Side-chain requirements of a minibinder for a cupredoxin-like domain

An exposed β-strand poses two chemical problems for a binder. Its backbone amides and carbonyls need well-aligned partners in exchange for the water they lose, and the side chains beside them need a complementary surface. The site examined here, on a cupredoxin-like domain-containing protein from Thermoflavimicrobium, presented two such stretches, G71 to G76 and N82 to G86, with H51, W64 and the loop residues V87 and P88 nearby. All structures were computed, and every effect reported rests on a model's rating of the interface, with nothing measured.

Target sequence: MKKWVISLVTMLSLFAFSTSTYADSHHLEMKPGVLELTTGIIAVNQGETLHLIVDYVKGPDFTWKIKGDTGFVVTGKNADANVYLGVPPGNYHLQFSCQSGKCTASGEMSK

Starting binder, 92 residues: DEALRNLKDEGLKEYFAKKFGVPVESVKVRKIKFKEPQKLDLRNIKLPVRIFVPEFGKKTVKIAAAVRIGEGEFELYEVTIKKNNGKFTITV

Predicted starting complex, target first:
């Protein structure tokens, strides 16, 4: 009977701390091992739009969500986005979620 | 190169109605001028599904489909449309 060494997956939580990944009002970068990221608040005035950019690379359960303090919510899953969104005036943030911890994606939101 | 042509609404409505499990009448196709990125005004969507399709001269375009799942709640889907030999192939 052959013995063989199961090579551990070279997990890449290395990106979780060594990259320029950070949550702020402009940019999110999700690496494997990261479950949730949230921007700061972006205030949207009347007549303004949100510019959302999402670059989805991989992961079985990547979700992005825009939430406003008005109760307004926009969600996307496992997909790219590059859109201007007309939303009610209010305070908004972008959230990335990945319960598996196996997602790679980046994005930003601005007005 | 050929000028951008509009997609036929009946085919689009049937496709997205089946995809999202809604009546065909509840799908509205809105033609917009091609701009990248696209502008989607979510404040005024009353029907369950709104498709934003740009006019385009390319054989492949990515667009967004907004599905209203509740008051002030939307799911946004990336939709790829390819034009091959006068036929359109849609991927969500």
């Amino acid at each position: 009977m052959k013995k063989w060494v199961i090579s551990l997956v070279t997990m890449l939580s290395l990106f979780a701390f060594s990259t320029s990944t950070y949550a702020d009002s402009h940019h999110l970068e999700m690496k494997p091992g990261v479950l949730e990221l949230t921007t700061g608040i972006i205030a949207v005035n009347q007549g303004e739009t949100l510019h959302l950019i999402v670059d989805y690379v991989k992961g079985p359960d990547f979700t992005w969500k825009i939430k406003g303090d008005t109760g307004f919510v926009v969600t996307g899953k496992n997909a790219d986005a590059n859109v201007y969104l007309g939303v009610p005036p209010g305070n908004y943030h972008l959230q990335f979620s990945c319960q598996s911890g196996k997602c790679t994606a980046s994005g930003e939101m601005s007005k | 190169d050929e000028a951008l042509r509009n997609l036929k609404d009946e085919g689009l409505k049937e496709y997205f109605a089946k995809k999202f499990g809604v009546p065909v009448e509840s799908v509205k196709v809105r033609k917009i001028k091609f701009k990248e990125p696209q502008k989607l005004d979510l404040r005024n969507i009353k029907l369950p599904v709104r498709i934003f399709v740009p006019e385009f001269g390319k054989k492949t375009v990515k667009i967004a489909a907004a599905v209203r799942i509740g008051e002030g709640e939307f799911e946004l889907y990336e939709v790829t449309i390819k034009k091959n030999n006068g036929k359109f192939t849609i991927t969500v």

At the outset, binder Q38, L40 and L42 made backbone hydrogen bonds along the second stretch, flanked by P37 and R43, while binder G72, F74 and L76 paired with the first. Each variant carried replacements in the binder and was compared with the reference, the best design up to that point.

(1) In the R43H and E78A variant, predicted recognition of the target was intact. Loop residue H43 kept the arginine's contacts with target G86, V87 and P88 and added hydrogen bonds to their backbone at G86 and V87. Strand position 78 only grazed the target with either side chain. The added bonds brought no net gain, and the starting design remained the reference.

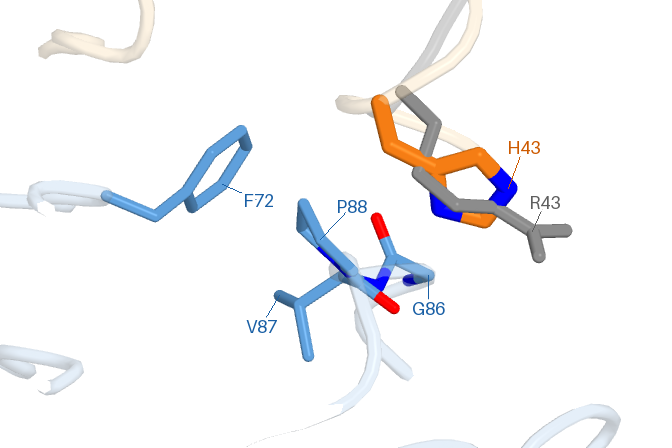
R43H near target G86, V87 and P88, with the old side chain gray, the new one orange and target residues blue. The close-ups each come from a single predicted structure, whose polar contacts are dashed; the text goes by what most predictions agree on, which may be fewer bonds.

(2) The Q38P and K39S change was predicted to help binding. Loop residue P38 retained the backbone hydrogen bond to target Y84 and gained contact with V83, whereas strand residue S39 gave up most of the lysine's packing on Y84. Binder E75 also formed a salt bridge with target K77. A nonpolar ring plausibly suited the valine, although this variant could not separate the two replacements. Both were carried forward.

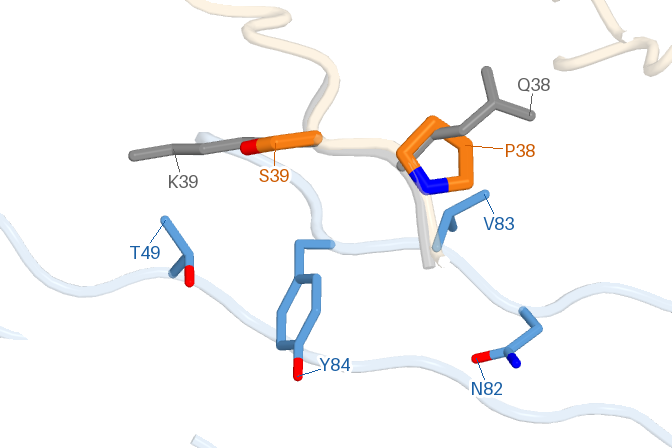
Q38P and K39S near target T49, N82, V83 and Y84.

(3) Carrying K19E and P38Q, the modelled complex appeared far less stable than the reference, and the binder could not be placed reliably. Glutamine had been accommodated at position 38 in the starting design, so its return seemed an incomplete explanation. K19 lay in a helix without steady target contact, and reversing its charge may have disturbed the binder itself.

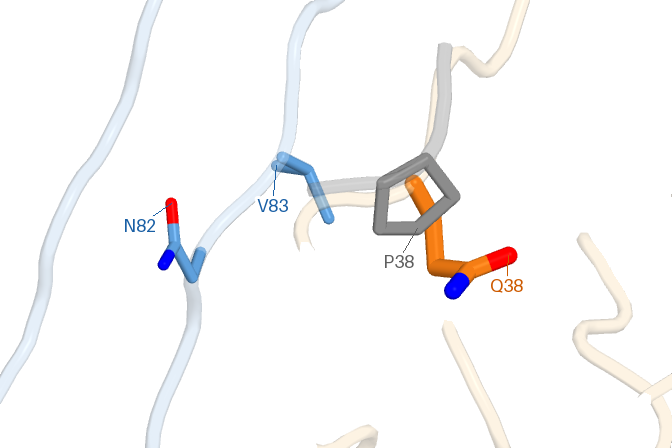
P38Q near target N82 and V83.

(4) The predicted effect of P38G was much weaker binding, with no dependable bound arrangement. Proline had rested on target V83 while its backbone bonded to Y84. Glycine removes the side chain and frees the backbone, which may have loosened the loop leading into the binder's pairing strand.

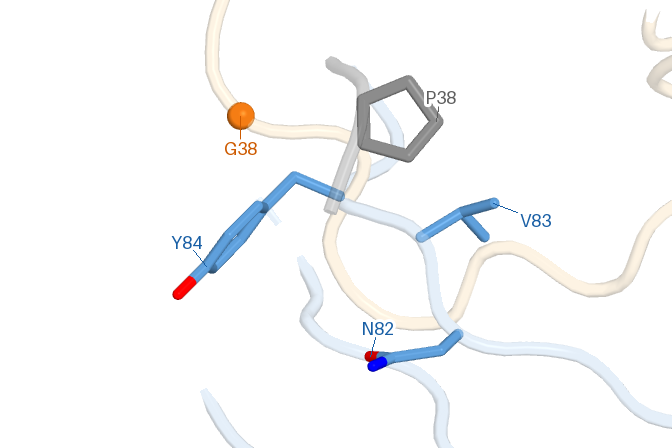
P38G laid onto the reference pose, near target N82, V83 and Y84.

(5) With L40F in place, the binder was predicted to underperform the reference. This strand position kept its backbone bonds to target Y84 and G86, and the ring touched V83 as well as L85, but binder L42 lost contact with L85. The larger, flatter side chain perhaps fitted less well among these aliphatic neighbours.

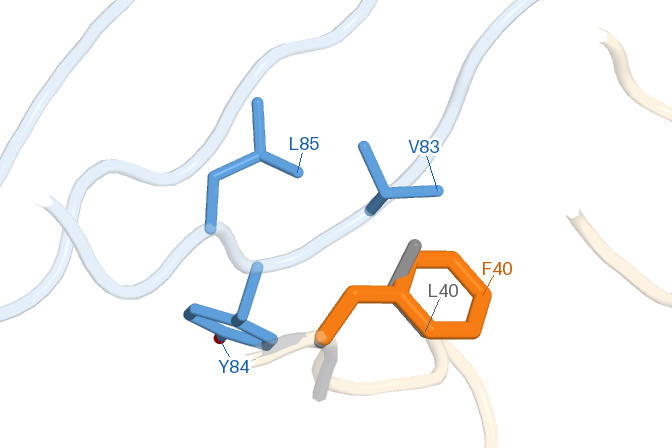
L40F near target V83, Y84 and L85.

(6) Carrying S39R and L42R, the binder was expected to bind far worse than the reference, and its position on the target became uncertain. S39 had only brushed target Y84, whereas loop residue L42 had lain against F72, V74 and L85. Burying a charge among those nonpolar groups would be costly, making L42R the likelier cause, though it was not tested alone.

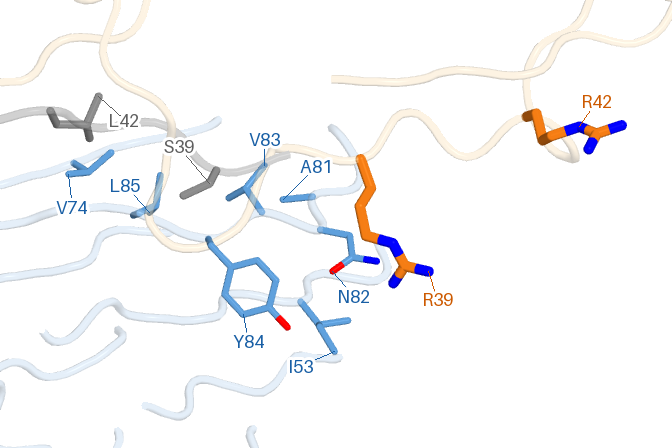
L42R and S39R laid onto the reference pose, near target V74, V83, Y84 and L85.

(7) In the P38H variant, predicted recognition was poorer. The backbone bond to target Y84 survived, but the contact with V83 did not. Binder P37 also lost target H51, and binder L42 lost target L85, suggesting that the polar ring slightly displaced the whole segment.

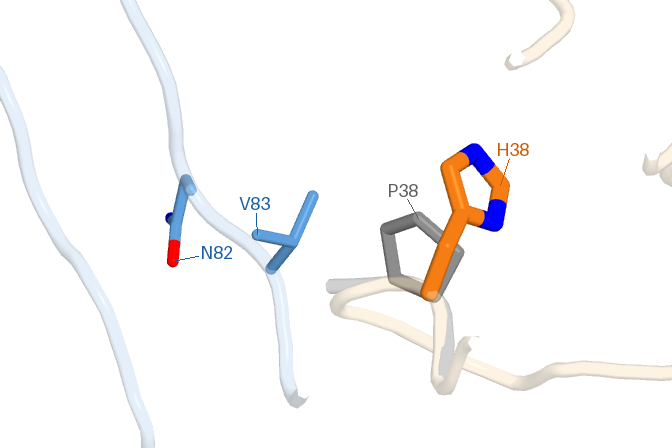
P38H near target N82 and V83.

(8) The D41E change was neutral for predicted binding. The longer acid packed against target G86, which aspartate had scarcely reached, and binder R43 gained a backbone bond to the same glycine. These additions beside the pairing strand evidently counted for little, and the replacement was not kept.

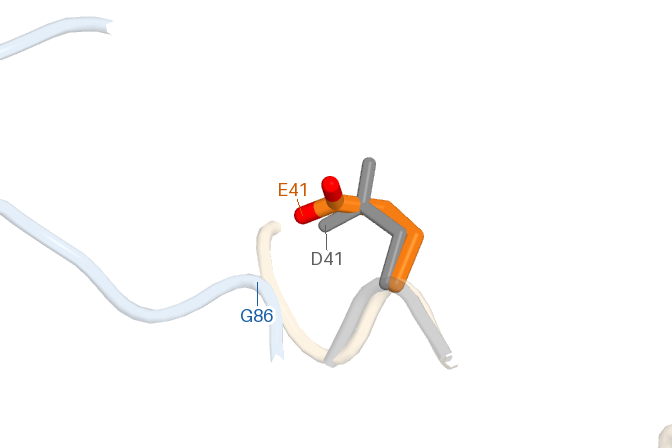
D41E near target G86.

(9) Carrying K28S, the modelled complex appeared more stable than the reference. Neither lysine nor serine at this position in the binder's first strand touched the target steadily, so contacts did not explain the gain. An indirect effect on the fold was possible. The variant became the reference.

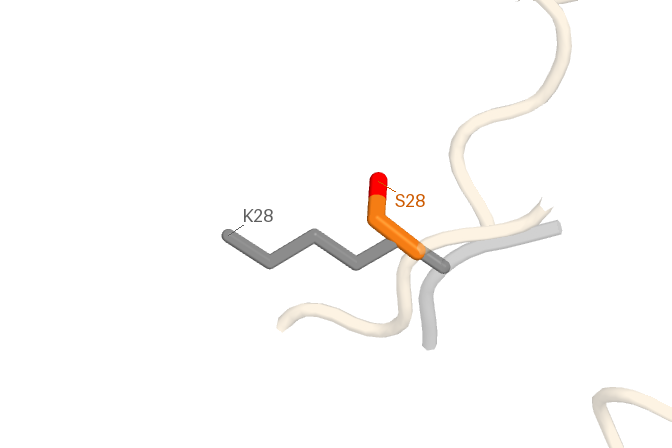
K28S, with no target residue close enough to be drawn.

(10) The computed effect of D41H and F74T was much weaker binding, and no trustworthy complex emerged. D41 had been marginal to the interface, but strand residue F74 had packed on target F72 and made backbone bonds to V73 and T75. Threonine could not reproduce that aromatic surface, a plausible cause, although D41H may have contributed.

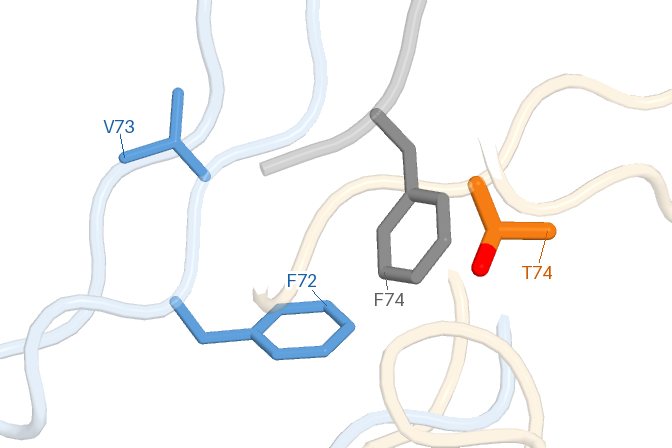
F74T laid onto the reference pose, near target F72 and V73.

(11) With L40I and E73F in place, the binder was predicted to match the reference. I40 kept both backbone partners and touched target V83, although neither it nor binder L42 still reached L85. Binder F73 rested on target V73, as the glutamate had. Another aliphatic residue thus seemed acceptable at position 40, unless the two replacements offset each other. Neither was retained.

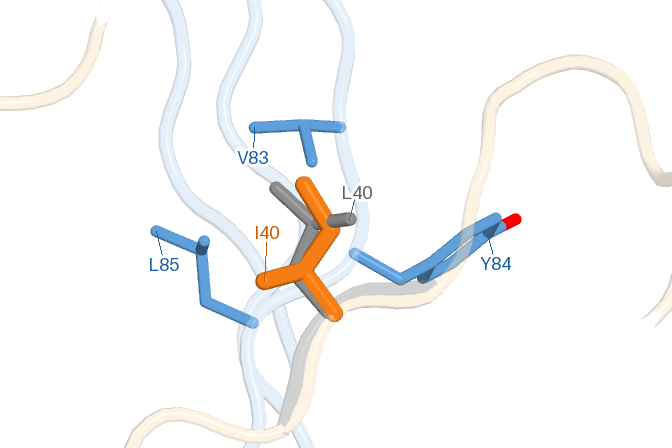
L40I near target V83, Y84 and L85.

(12) Carrying L40A and R43Y, the binder was expected to bind far worse than the reference and found no well-defined position. Alanine is probably too short to cover target V83 and L85 as leucine had, while tyrosine put a rigid ring where arginine had lain along G86, V87 and P88. Either could have been responsible.

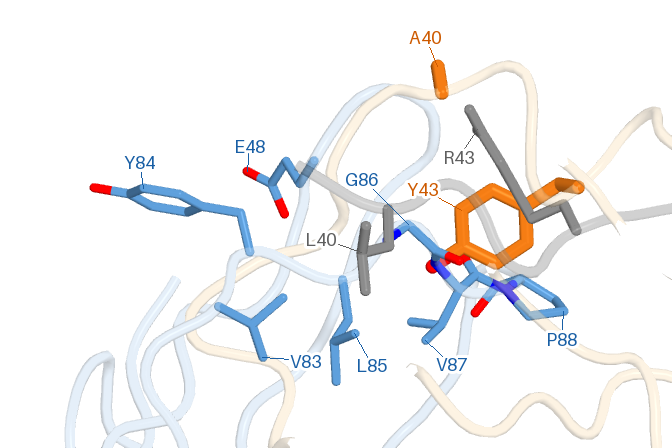
L40A and R43Y laid onto the reference pose, near target V83 to P88.

(13) In the L47G and E75N variant, predicted recognition was far better. Loop position 47 had no steady target contact before or after. On the strand, N75 gave up the glutamate's salt bridge to target K77 and only grazed T75, and binder E73 lost contact with target V73. The salt bridge was evidently dispensable, but the contacts neither explained the gain nor assigned it to one replacement. Both entered the reference.

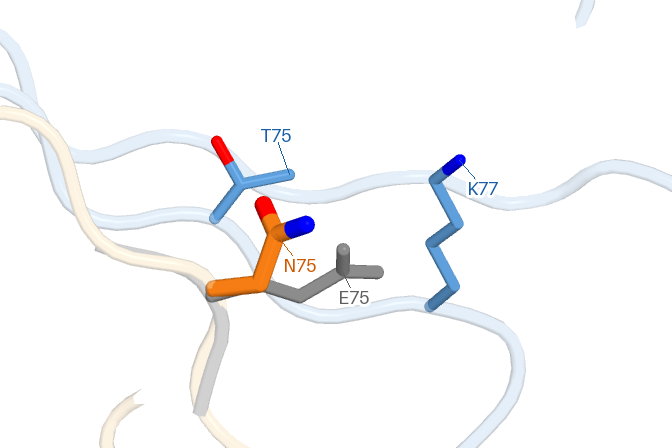
E75N near target T75 and K77.

(14) The L42H change was predicted to hurt binding severely. Histidine kept contact with target F72 but left V74 and L85 for V87 and P88, adding a hydrogen bond to the G86 backbone. Contacts also shifted elsewhere, with binder L40 losing target V83. The polar ring apparently turned away from the hydrophobic patch, and its new bond did not compensate.

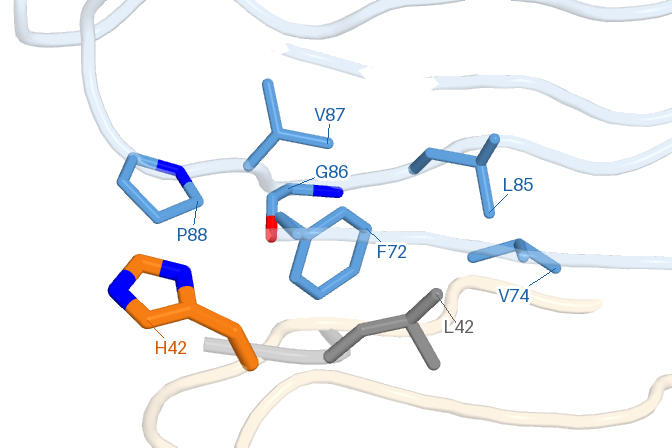
L42H near target F72, V74 and L85 to P88.

(15) Carrying S39K, the modelled complex appeared as stable as the reference. The restored lysine packed on target T49 and Y84, where serine had made little contact, yet offered no advantage, and serine was kept. This indifference suggested that Q38P had supplied the gain in the second variant, though the background now differed.

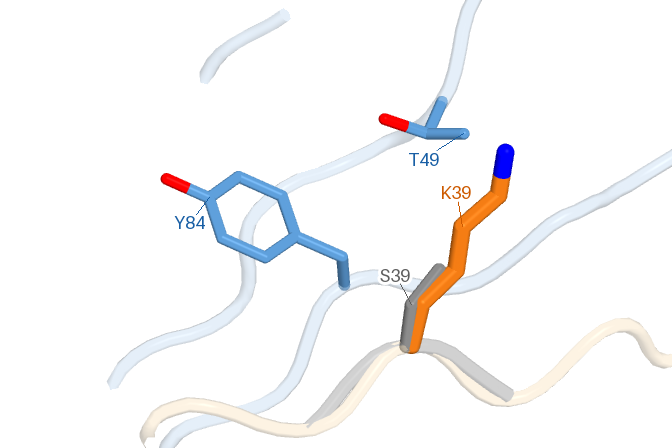
S39K near target T49 and Y84.

(16) The predicted effect of P37K and R43N was much weaker binding. Loop residue P37 had touched target H51, N82 and Y84, whereas lysine kept only Y84, to which it hydrogen-bonded. N43 bonded to the backbone of target V87 but lost G86. In the intervening segment, binder P38 and L42 lost target V83 and L85, respectively. New polar bonds seemed a poor exchange for packing, though neither replacement was isolated.

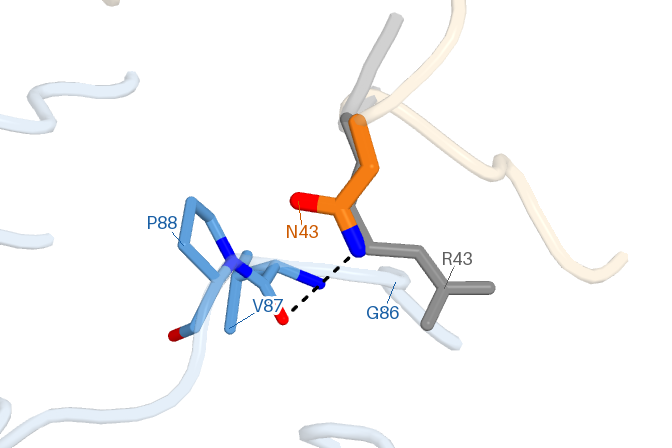
R43N near target G86, V87 and P88.

(17) With P38L in place, the binder was predicted to match the reference. Leucine preserved the backbone bond to target Y84 without the proline's contact with V83, so neither that contact nor the ring was essential. Alongside the glycine and histidine results, this suggested a preference for a nonpolar side chain. Proline was retained.

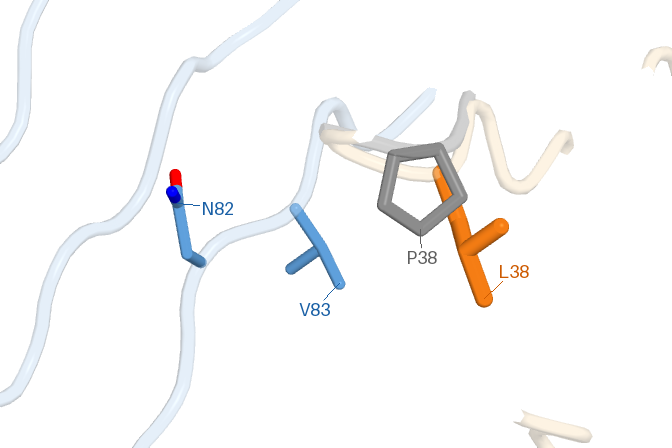
P38L near target N82 and V83.

(18) Carrying L42M, the binder was expected to bind like the reference. Methionine reproduced the packing on target F72, V74 and L85 and the backbone bond to G86. A flexible, nonpolar chain of similar size apparently filled the patch equally well, and leucine stayed.

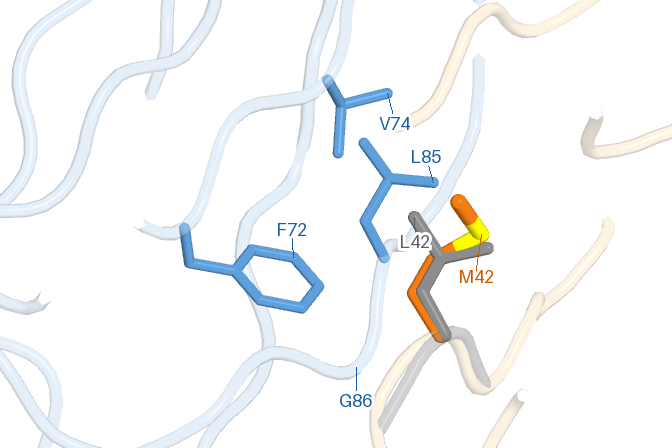
L42M near target F72, V74, L85 and G86.

(19) In the F74E variant, predicted recognition was far poorer. Glutamate kept the backbone bonds to target V73 and T75 and touched both F72 and V74. The penalty probably came from stripping water from a carboxylate on a nonpolar surface, which preserved strand pairing could not offset.

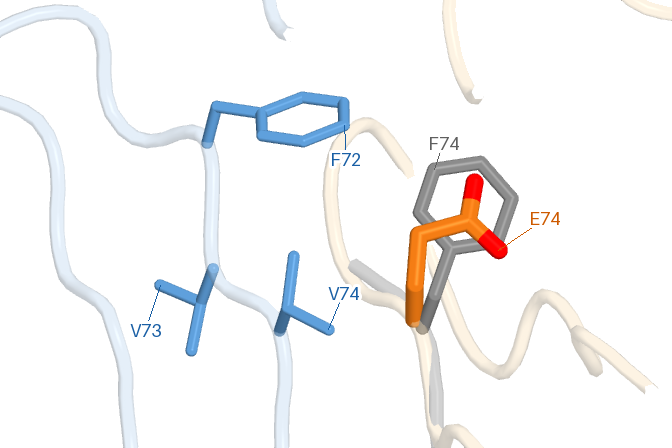
F74E near target F72, V73 and V74.

The best design overall was the thirteenth variant, which carried K28S, Q38P, K39S, L47G and E75N and was predicted to bind far better than the start, through a confidently modelled interface.

Final binder: DEALRNLKDEGLKEYFAKKFGVPVESVSVRKIKFKEPPSLDLRNIKGPVRIFVPEFGKKTVKIAAAVRIGEGEFNLYEVTIKKNNGKFTITV

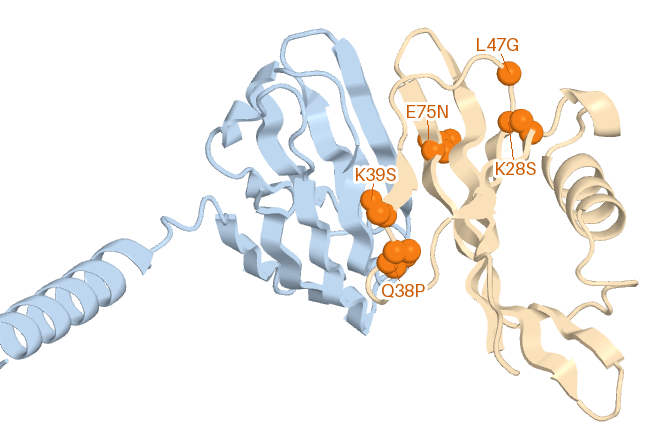
The final complex, with the target pale blue, the binder pale orange and side chains differing from the start as orange spheres.

The predictions favoured a binder that paired its backbone with both target stretches, through positions 38, 40 and 42 to Y84 and G86 and through 72, 74 and 76 to V73 and T75, and covered the adjoining surface with nonpolar side chains. They favoured proline or leucine at 38, leucine or possibly isoleucine at 40, leucine or methionine at 42, and phenylalanine at 74. Binder P37, R43 and L76 completed the interface, but none was replaced alone. Positions 39 and 41 tolerated modest changes, while the gains associated with S28 and the G47 and N75 pair remained unexplained. The models argued against glycine or histidine at 38, phenylalanine at 40, and above all polar or charged groups at 42 and 74, facing the hydrophobic patch around target F72, V74 and L85.